# Designing a Minibinder Against *Spiroplasma citri* Ribonuclease 3, One Mutant at a Time

The target is ribonuclease 3 from *Spiroplasma citri*, possibly a single domain of it.

Target sequence: MQFINKQSEQLFIELKAFFKQYHVFIKERQYYLEALTHNSYANEHNLSYTYQRMEFLGDAILAKEISLYLFLSFPDKNEGEITNLRSKIVREGTLAELVRRMNWAPFLLLGKGEIKTKGYEKNRILADIYESMIAALYLDLGEDVVRTFINNTLIRMVSNPGFFDKIRDYKTELQEFLQAGDARTLEYKLIKESQPLEGNRVLYTVVAEIGGIRYGEGCGYTHKEAEQLAARDALQKLATKSKYHFEK

Starting minibinder: MDFFETAIEKIKERMPELKDRPGSSFIAQLIEAEYDEDPTDEQIEEFLSKYIETDEYKEFLKRFEQ

Modelled complex:
Amino acid sequence: MQFINKQSEQLFIELKAFFKQYHVFIKERQYYLEALTHNSYANEHNLSYTYQRMEFLGDAILAKEISLYLFLSFPDKNEGEITNLRSKIVREGTLAELVRRMNWAPFLLLGKGEIKTKGYEKNRILADIYESMIAALYLDLGEDVVRTFINNTLIRMVSNPGFFDKIRDYKTELQEFLQAGDARTLEYKLIKESQPLEGNRVLYTVVAEIGGIRYGEGCGYTHKEAEQLAARDALQKLATKSKYHFEK
Amino acid sequence: MDFFETAIEKIKERMPELKDRPGSSFIAQLIEAEYDEDPTDEQIEEFLSKYIETDEYKEFLKRFEQ
Repeated sequence: MQFINKQSEQLFIELKAFFKQYHVFIKERQYYLEALTHNSYANEHNLSYTYQRMEFLGDAILAKEISLYLFLSFPDKNEGEITNLRSKIVREGTLAELVRRMNWAPFLLLGKGEIKTKGYEKNRILADIYESMIAALYLDLGEDVVRTFINNTLIRMVSNPGFFDKIRDYKTELQEFLQAGDARTLEYKLIKESQPLEGNRVLYTVVAEIGGIRYGEGCGYTHKEAEQLAARDALQKLATKSKYHFEK
Repeated sequence: MDFFETAIEKIKERMPELKDRPGSSFIAQLIEAEYDEDPTDEQIEEFLSKYIETDEYKEFLKRFEQ
């Protein structure tokens, strides 16, 4: 078994401090080191393990815990409804968002090339390490600790009203909607920048144009945020035209 | 002294606000990736002097104030 002694010692100190905030007191260093080891790091250091086997185990643990939660919490929902909820809770985008909120990216062990391409920001890698770390917690501390941790992290996050709406990719949805219906060009145009606000933030206003016609408008503190909100507005207006304006 | 030993020591000295927080091992990885070979002490100091002033580092610190 190969260690990078100084790096692994420092990382485990940081992990202990993190889990202490959740009243979780981790013990066996090697489980967490394995769970955080990307293929690129393993290749550079000739390690015989990566997080992939831990991810395999963690996927099963997570599916079971979320299934149990949904079964007990929503007795009025049928099997199809809780299956759909489970898929939303455990999908890549949801897990990556949780990992970003917990600020776990700094725990990743990545090879030099993966760091240069900002692997610590990739949804797939972030989602993978939530699952692998769940497996590490399970092996180290057992099922009850894992259940409590999942409840306090993933379940708490997805239980916030409107959470899934916030992580939707409205730009992609709008593009796919138009590709299914016609060949009109979708463009986003910045039409306004505010004066600097408190904290030197600038509010950007963007419109979504379809075939040169303005359908949606959105505001945000980044161009990307404003474009997403413009796409959301456009989708709502397109849906409203087809629904005879019965919703308000 | 080993690169990671030197890097961690300098990070703790230059960035005492990181003490127990997740950051020191990550920043050491950033330094390692910046150079083709193990960085010299001077290269480590140069990297840290620039990195501490970046918006990326300042944003990173803000994540711990929640």

Everything that follows, structures and outcomes alike, comes from computer models, and no experiment has yet checked any of it.

## Helix 1 and the middle of helix 2

What happens when helix 1 gives up a charge and helix 2 takes one on? The mutant E5A + L30D is predicted to be damaging, and by a wide margin, compared with the template, meaning the best design so far (here, the starting one). In the template, E5 on helix 1 packs against the target's K6 and forms a salt bridge with it, while L30 on helix 2 packs against the target's Y120. The model can't place the mutant reliably, so its new contacts can't be read. One plausible reason is that alanine has no charge to offer K6, but L30D could be just as much to blame.

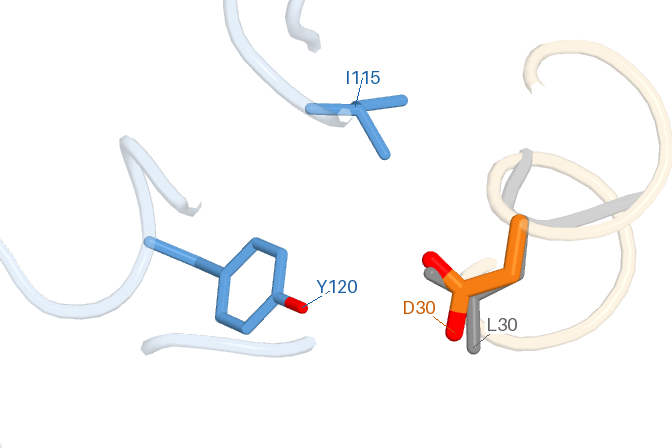
L30D laid onto the template's pose, with the old side chain in gray, the new one in orange and the target's I115 and Y120 in blue. In every panel, a dashed line is a polar contact in that particular model; some don't hold up in repeat predictions, and the text doesn't count them.

Does helix 1 need a large aromatic at position 4? F4V + D36Q is predicted to be tolerated, with binding about level with the template, which stays as it is. F4 packs on the target's K6 and Q7, and V4 keeps only Q7. D36, in the loop after helix 2, lies loosely near K112 and K116, and Q36 stays loosely near K112. Valine is smaller but still nonpolar, which may be why the loss of contact costs so little.

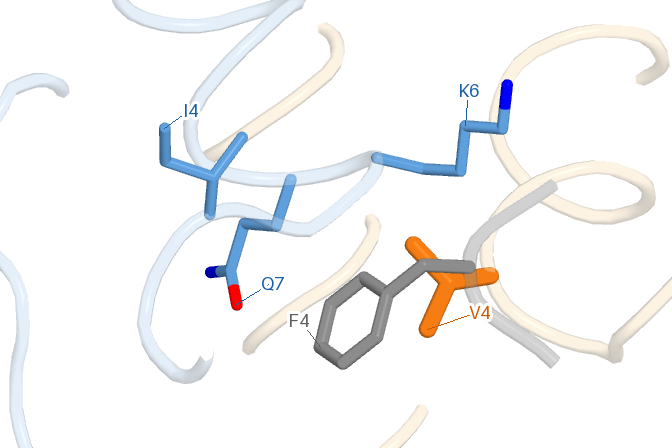
F4V beside the target's I4, K6 and Q7.

Can the same valine sit alongside more polar changes? F4V + E5Q + R21K + L30D is predicted to be damaging, again by a large margin. F4, E5 and L30 start with the contacts already described, and R21, in the loop between helices 1 and 2, only grazes the target's E14. No trustworthy pose comes back for the mutant. F4V was tolerated in other company, so suspicion shifts to the remaining swaps. L30D may hurt by setting a charge where leucine met an aromatic ring, though E5 has changed alongside it both times.

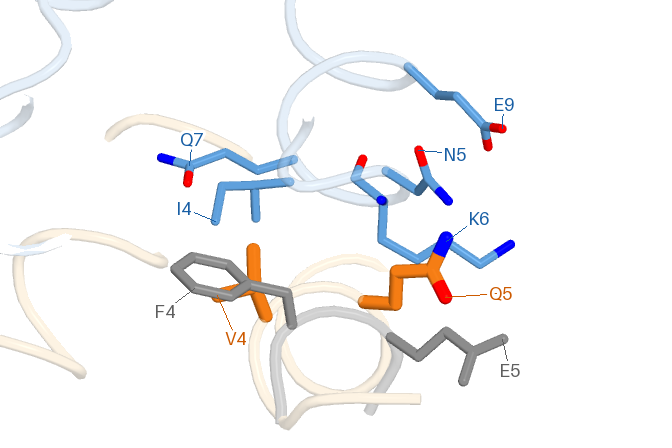
F4V and E5Q laid onto the template's pose, near the target's I4, N5, K6, Q7 and E9.

## From helix 1 into the first loop

How much does the far part of helix 1 matter? K12P + K19E is predicted to be tolerated, with no real change in binding. K12 makes a hydrogen bond to the target's Q10, and P12 makes no lasting contact at all. K19, in the loop that follows, has no steady partner before or after its charge is reversed. The hydrogen bond to Q10 therefore seems to contribute little.

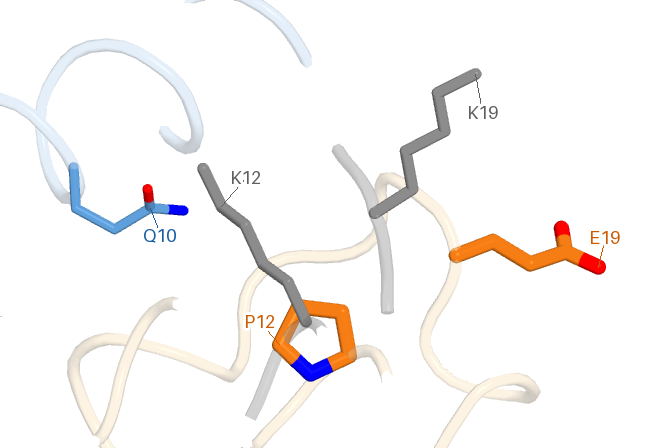
K12P and K19E, with the target's Q10.

What if the loop and helix 2 change together? G23R + S24H + E32P + D36P is predicted to be highly damaging. In the template, G23 in the loop sits lightly against the target's E14. S24, at the start of helix 2, packs on Q10 and makes a backbone hydrogen bond to E14. E32, farther along the helix, packs on K112, and D36 lies near K112 and K116. None of the mutant's contacts can be modelled with confidence. Proline tends to disrupt helices, so E32P is a reasonable suspect, but the four swaps can't be separated.

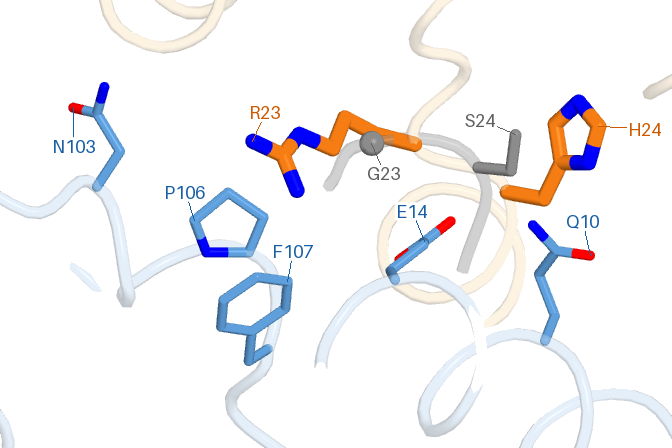
S24H and G23R near the target's Q10, E14, N103, P106 and F107.

## Positions 5 and 30 again

Could nonpolar side chains serve at both positions? E5L + L30V is predicted to bind more weakly than the template. L5 still packs on the target's K6, but the salt bridge is gone. V30 loses Y120 and just brushes I115, and S24 no longer packs on Q10. Leucine can't answer a lysine's charge, which probably accounts for part of the loss; the shorter V30 may account for the rest.

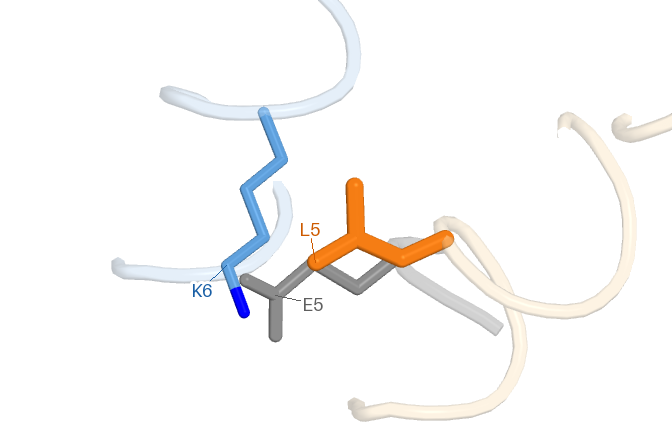
E5L beside the target's K6.

And if the acid at position 5 is merely shortened? E5D + K12H + D20G + I27V is predicted to be tolerated, on a par with the template. D5 keeps both the packing and the salt bridge with the target's K6, as its matching charge would suggest. H12 drops the hydrogen bond to Q10. G20, in the first loop, still skims A17 but leaves E14, and position 27 on helix 2 has no steady contact either way. S24 loses its packing on Q10, while the binder's F3 and E32 now pack on the target's F3.

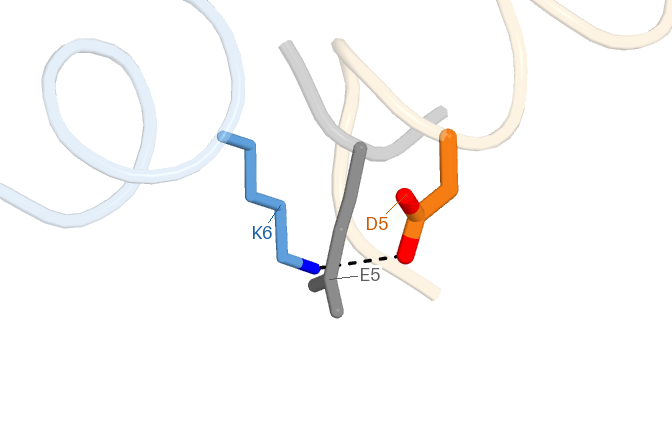
E5D beside the target's K6.

## The first loop and helix 4

What does a longer side chain do in the first loop? K12H + P22M is predicted to bind more tightly, and it becomes the new template. P22 packs on the target's F107, whereas M22 packs on E14, N103 and P106 as well. H12 only grazes Q10. Methionine's long, nonpolar side chain plausibly suits the surface around P106 and F107. K12H was already part of a tolerated mutant, which points toward P22M as the source of the gain without proving it.

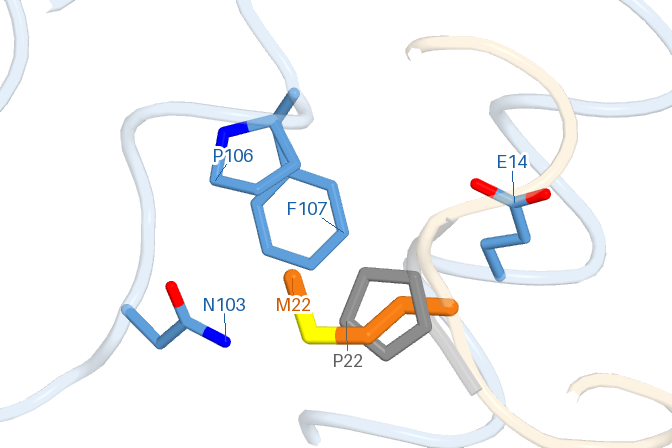
P22M among the target's E14, N103, P106 and F107.

Does helix 4 accept a positive charge? E5D + E56K is predicted to bind more weakly than the new template. D5 packs on the target's K6 and regains a salt bridge that E5 lacks in this template. On helix 4, E56 lightly touches Y120, but K56 ends up close to K118, a like charge. M22 also loses E14, and L30 loses Y120. Repulsion between the lysines is a likely contributor, especially as E5D was tolerated before.

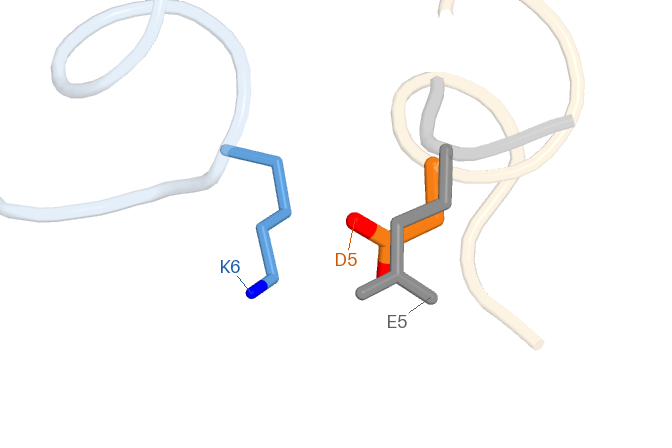
E5D beside the target's K6.

How freely can the loop and the start of helix 2 be rebuilt? R21N + M22F + S25K + F26I is predicted to be severely damaging. In the template, R21 skims the target's E14 and A17, and M22 has the contacts it has just gained. S25 packs on L11 and makes a backbone hydrogen bond to E14, and F26 packs on P106 and Y120. The mutant has no dependable pose. A lysine's charge is a poor match for nonpolar L11, though any of the four swaps could be responsible.

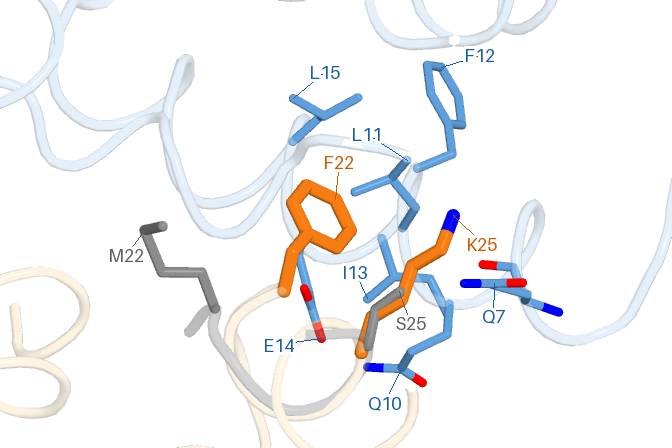
M22F and S25K laid onto the template's pose, near the target's Q7, Q10, L11, F12, I13, E14 and L15.

Is the glycine beside M22 replaceable? G23H + R63L is predicted to be damaging, with a large loss. G23 makes a backbone hydrogen bond to the target's E14, but H23 only skims E14 and P106. On helix 4, L63 still packs on N103, as R63 did. M22, meanwhile, loses both E14 and P106. Histidine is far bulkier than glycine and may crowd M22, although R63L could also contribute.

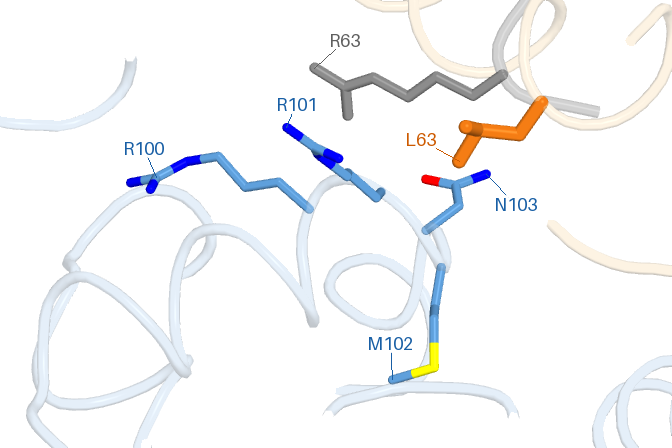
R63L near the target's R100, R101, M102 and N103.

## The start of helix 1 and the start of helix 2

Can more nonpolar surface help at both helix starts? F3W + S25V is predicted to be advantageous, and both swaps carry forward into a new template. The binder's F3 has no steady contact, but W3 packs on the target's F3, and so does the binder's F4. V25 packs on Q7, Q10, L11 and E14, and its backbone hydrogen bond to E14 survives. Q29 gives up I115. Valine should suit L11 better than polar serine does, but the two swaps arrive together and share the credit.

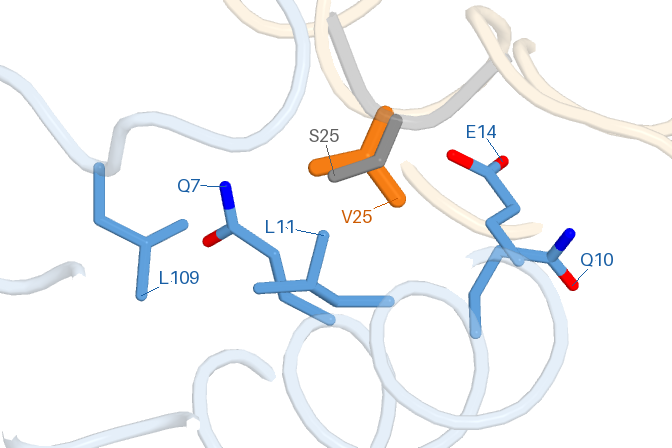
S25V among the target's Q7, Q10, L11, E14 and L109.

Would extra hydrogen-bonding groups improve this region? G23H + F26Y is predicted to bind more weakly. That is surprising at first, because H23 keeps the backbone hydrogen bond to the target's E14, adds one to N103 and packs on P106. Y26 still packs on P106 and Y120, and Q29 gains a hydrogen bond to Y120. But M22 loses P106, V25 loses its packing on E14, and L30 loses Y120. As before, a bulky H23 may be displacing M22.

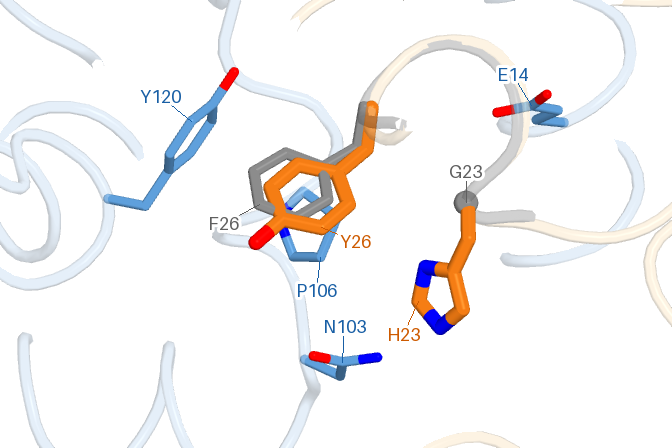
G23H and F26Y near the target's E14, N103, P106 and Y120.

## The K112 side and the core of helix 2

What if the acid facing K112 gets shorter while helix 4 is trimmed? E32D + F60L + L61I + F64V is predicted to bind more tightly, and it becomes the template. E32 packs on the target's K112, and D32 forms a salt bridge with it, a natural match of charges. On helix 4, F60 packs on N103 and P106, while L60 just touches them. Position 61 has no steady contact before or after, and V64 lightly meets N103. E56 now lies near E121, a like charge. The new salt bridge is an appealing explanation, but no mutant isolates it.

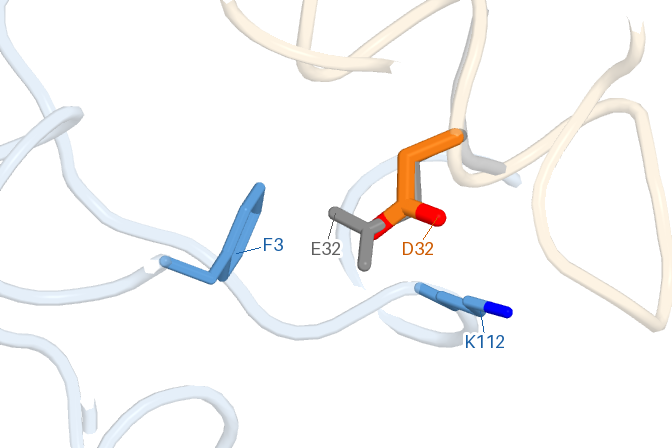
E32D near the target's F3 and K112.

Can position 25 hold something larger, and position 32 something neutral? V25Y + D32S is predicted to be strongly damaging. Y25 still packs on the target's Q7 and Q10 but loses L11 and E14, including the backbone hydrogen bond. S32 only skims K112. F4 leaves Q7 and Q10, and I8 leaves Q10, while M22 regains E14. Tyrosine may simply be too big here, and serine can't replace aspartate's charge.

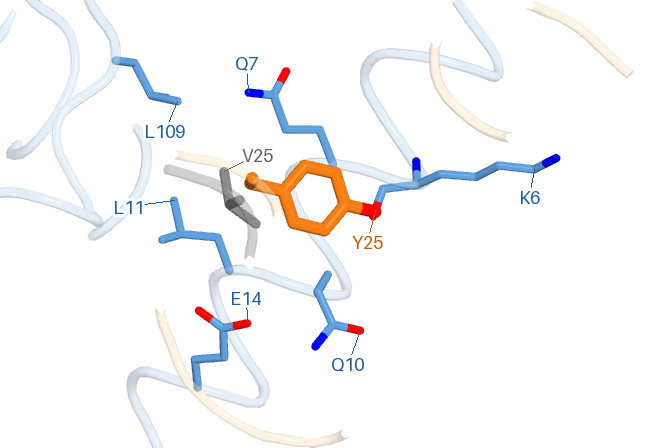
V25Y among the target's K6, Q7, Q10, L11, E14 and L109.

Is Q29 interchangeable with another polar side chain? H12F + Q29H is predicted to bind more weakly than the template. Q29, on helix 2, hydrogen-bonds to the backbone of the target's L108 and L110 and packs on L109 and I115. H29 gives all of that up for a hydrogen bond to Q7. F12 grazes Q10 much as H12 did. M22 and S24 gain contact with E14, but I8 loses Q10 and V25 loses Q7. With position 12 so little changed, Q29H is the likelier cause.

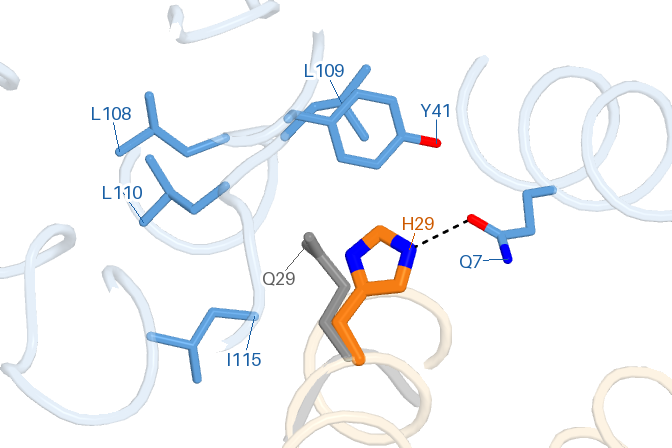
Q29H near the target's Q7, Y41, L108, L109, L110 and I115.

## The finished design

The best design overall is the last template, which carries F3W, K12H, P22M, S25V, E32D, F60L, L61I and F64V. It is predicted to bind far more tightly than the starting design, and its interface is modelled with confidence.

Final design: MDWFETAIEKIHERMPELKDRMGSVFIAQLIDAEYDEDPTDEQIEEFLSKYIETDEYKELIKRVEQ

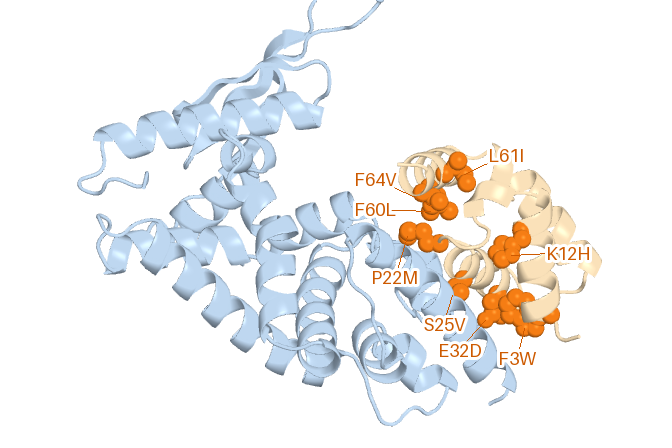
The whole final complex, with the target in pale blue, the binder in pale orange and the side chains that differ from the start as orange spheres.

## What this target wants from a binder

The predictions favor acids opposite the target's lysines. Position 5 should carry one to meet K6: aspartate was tolerated in one mutant, while alanine, glutamine and leucine appeared only in losing ones, always alongside a change at L30. Position 32 does best with aspartate facing K112, and proline and serine there both came with large losses. A positive charge at position 56 looks unwise so close to K118.

Nonpolar side chains suit the middle of the interface. The predictions favor methionine at 22, against N103, P106 and F107, and a compact valine at 25, against L11; lysine and tyrosine at 25 both sat in damaging mutants. L30 and F26 are best kept, since every mutant that changed them lost ground, though never with one swap alone. Tryptophan at 3 has support from a single winning pair.

Two positions call for a particular residue. Glycine at 23 leaves room for its neighbors, and both arginine and histidine there came with losses. Glutamine at 29 reaches the backbone of L108 and L110, which histidine did not.

Other places are more forgiving. Position 4 accepts phenylalanine or valine, and position 12 tolerates proline or histidine. The main things to avoid are bulk at 23 and 25, lost charge at 5 and 32, and new charge at 30. Because the swaps came in groups, each of these is a well-supported guess rather than a rule.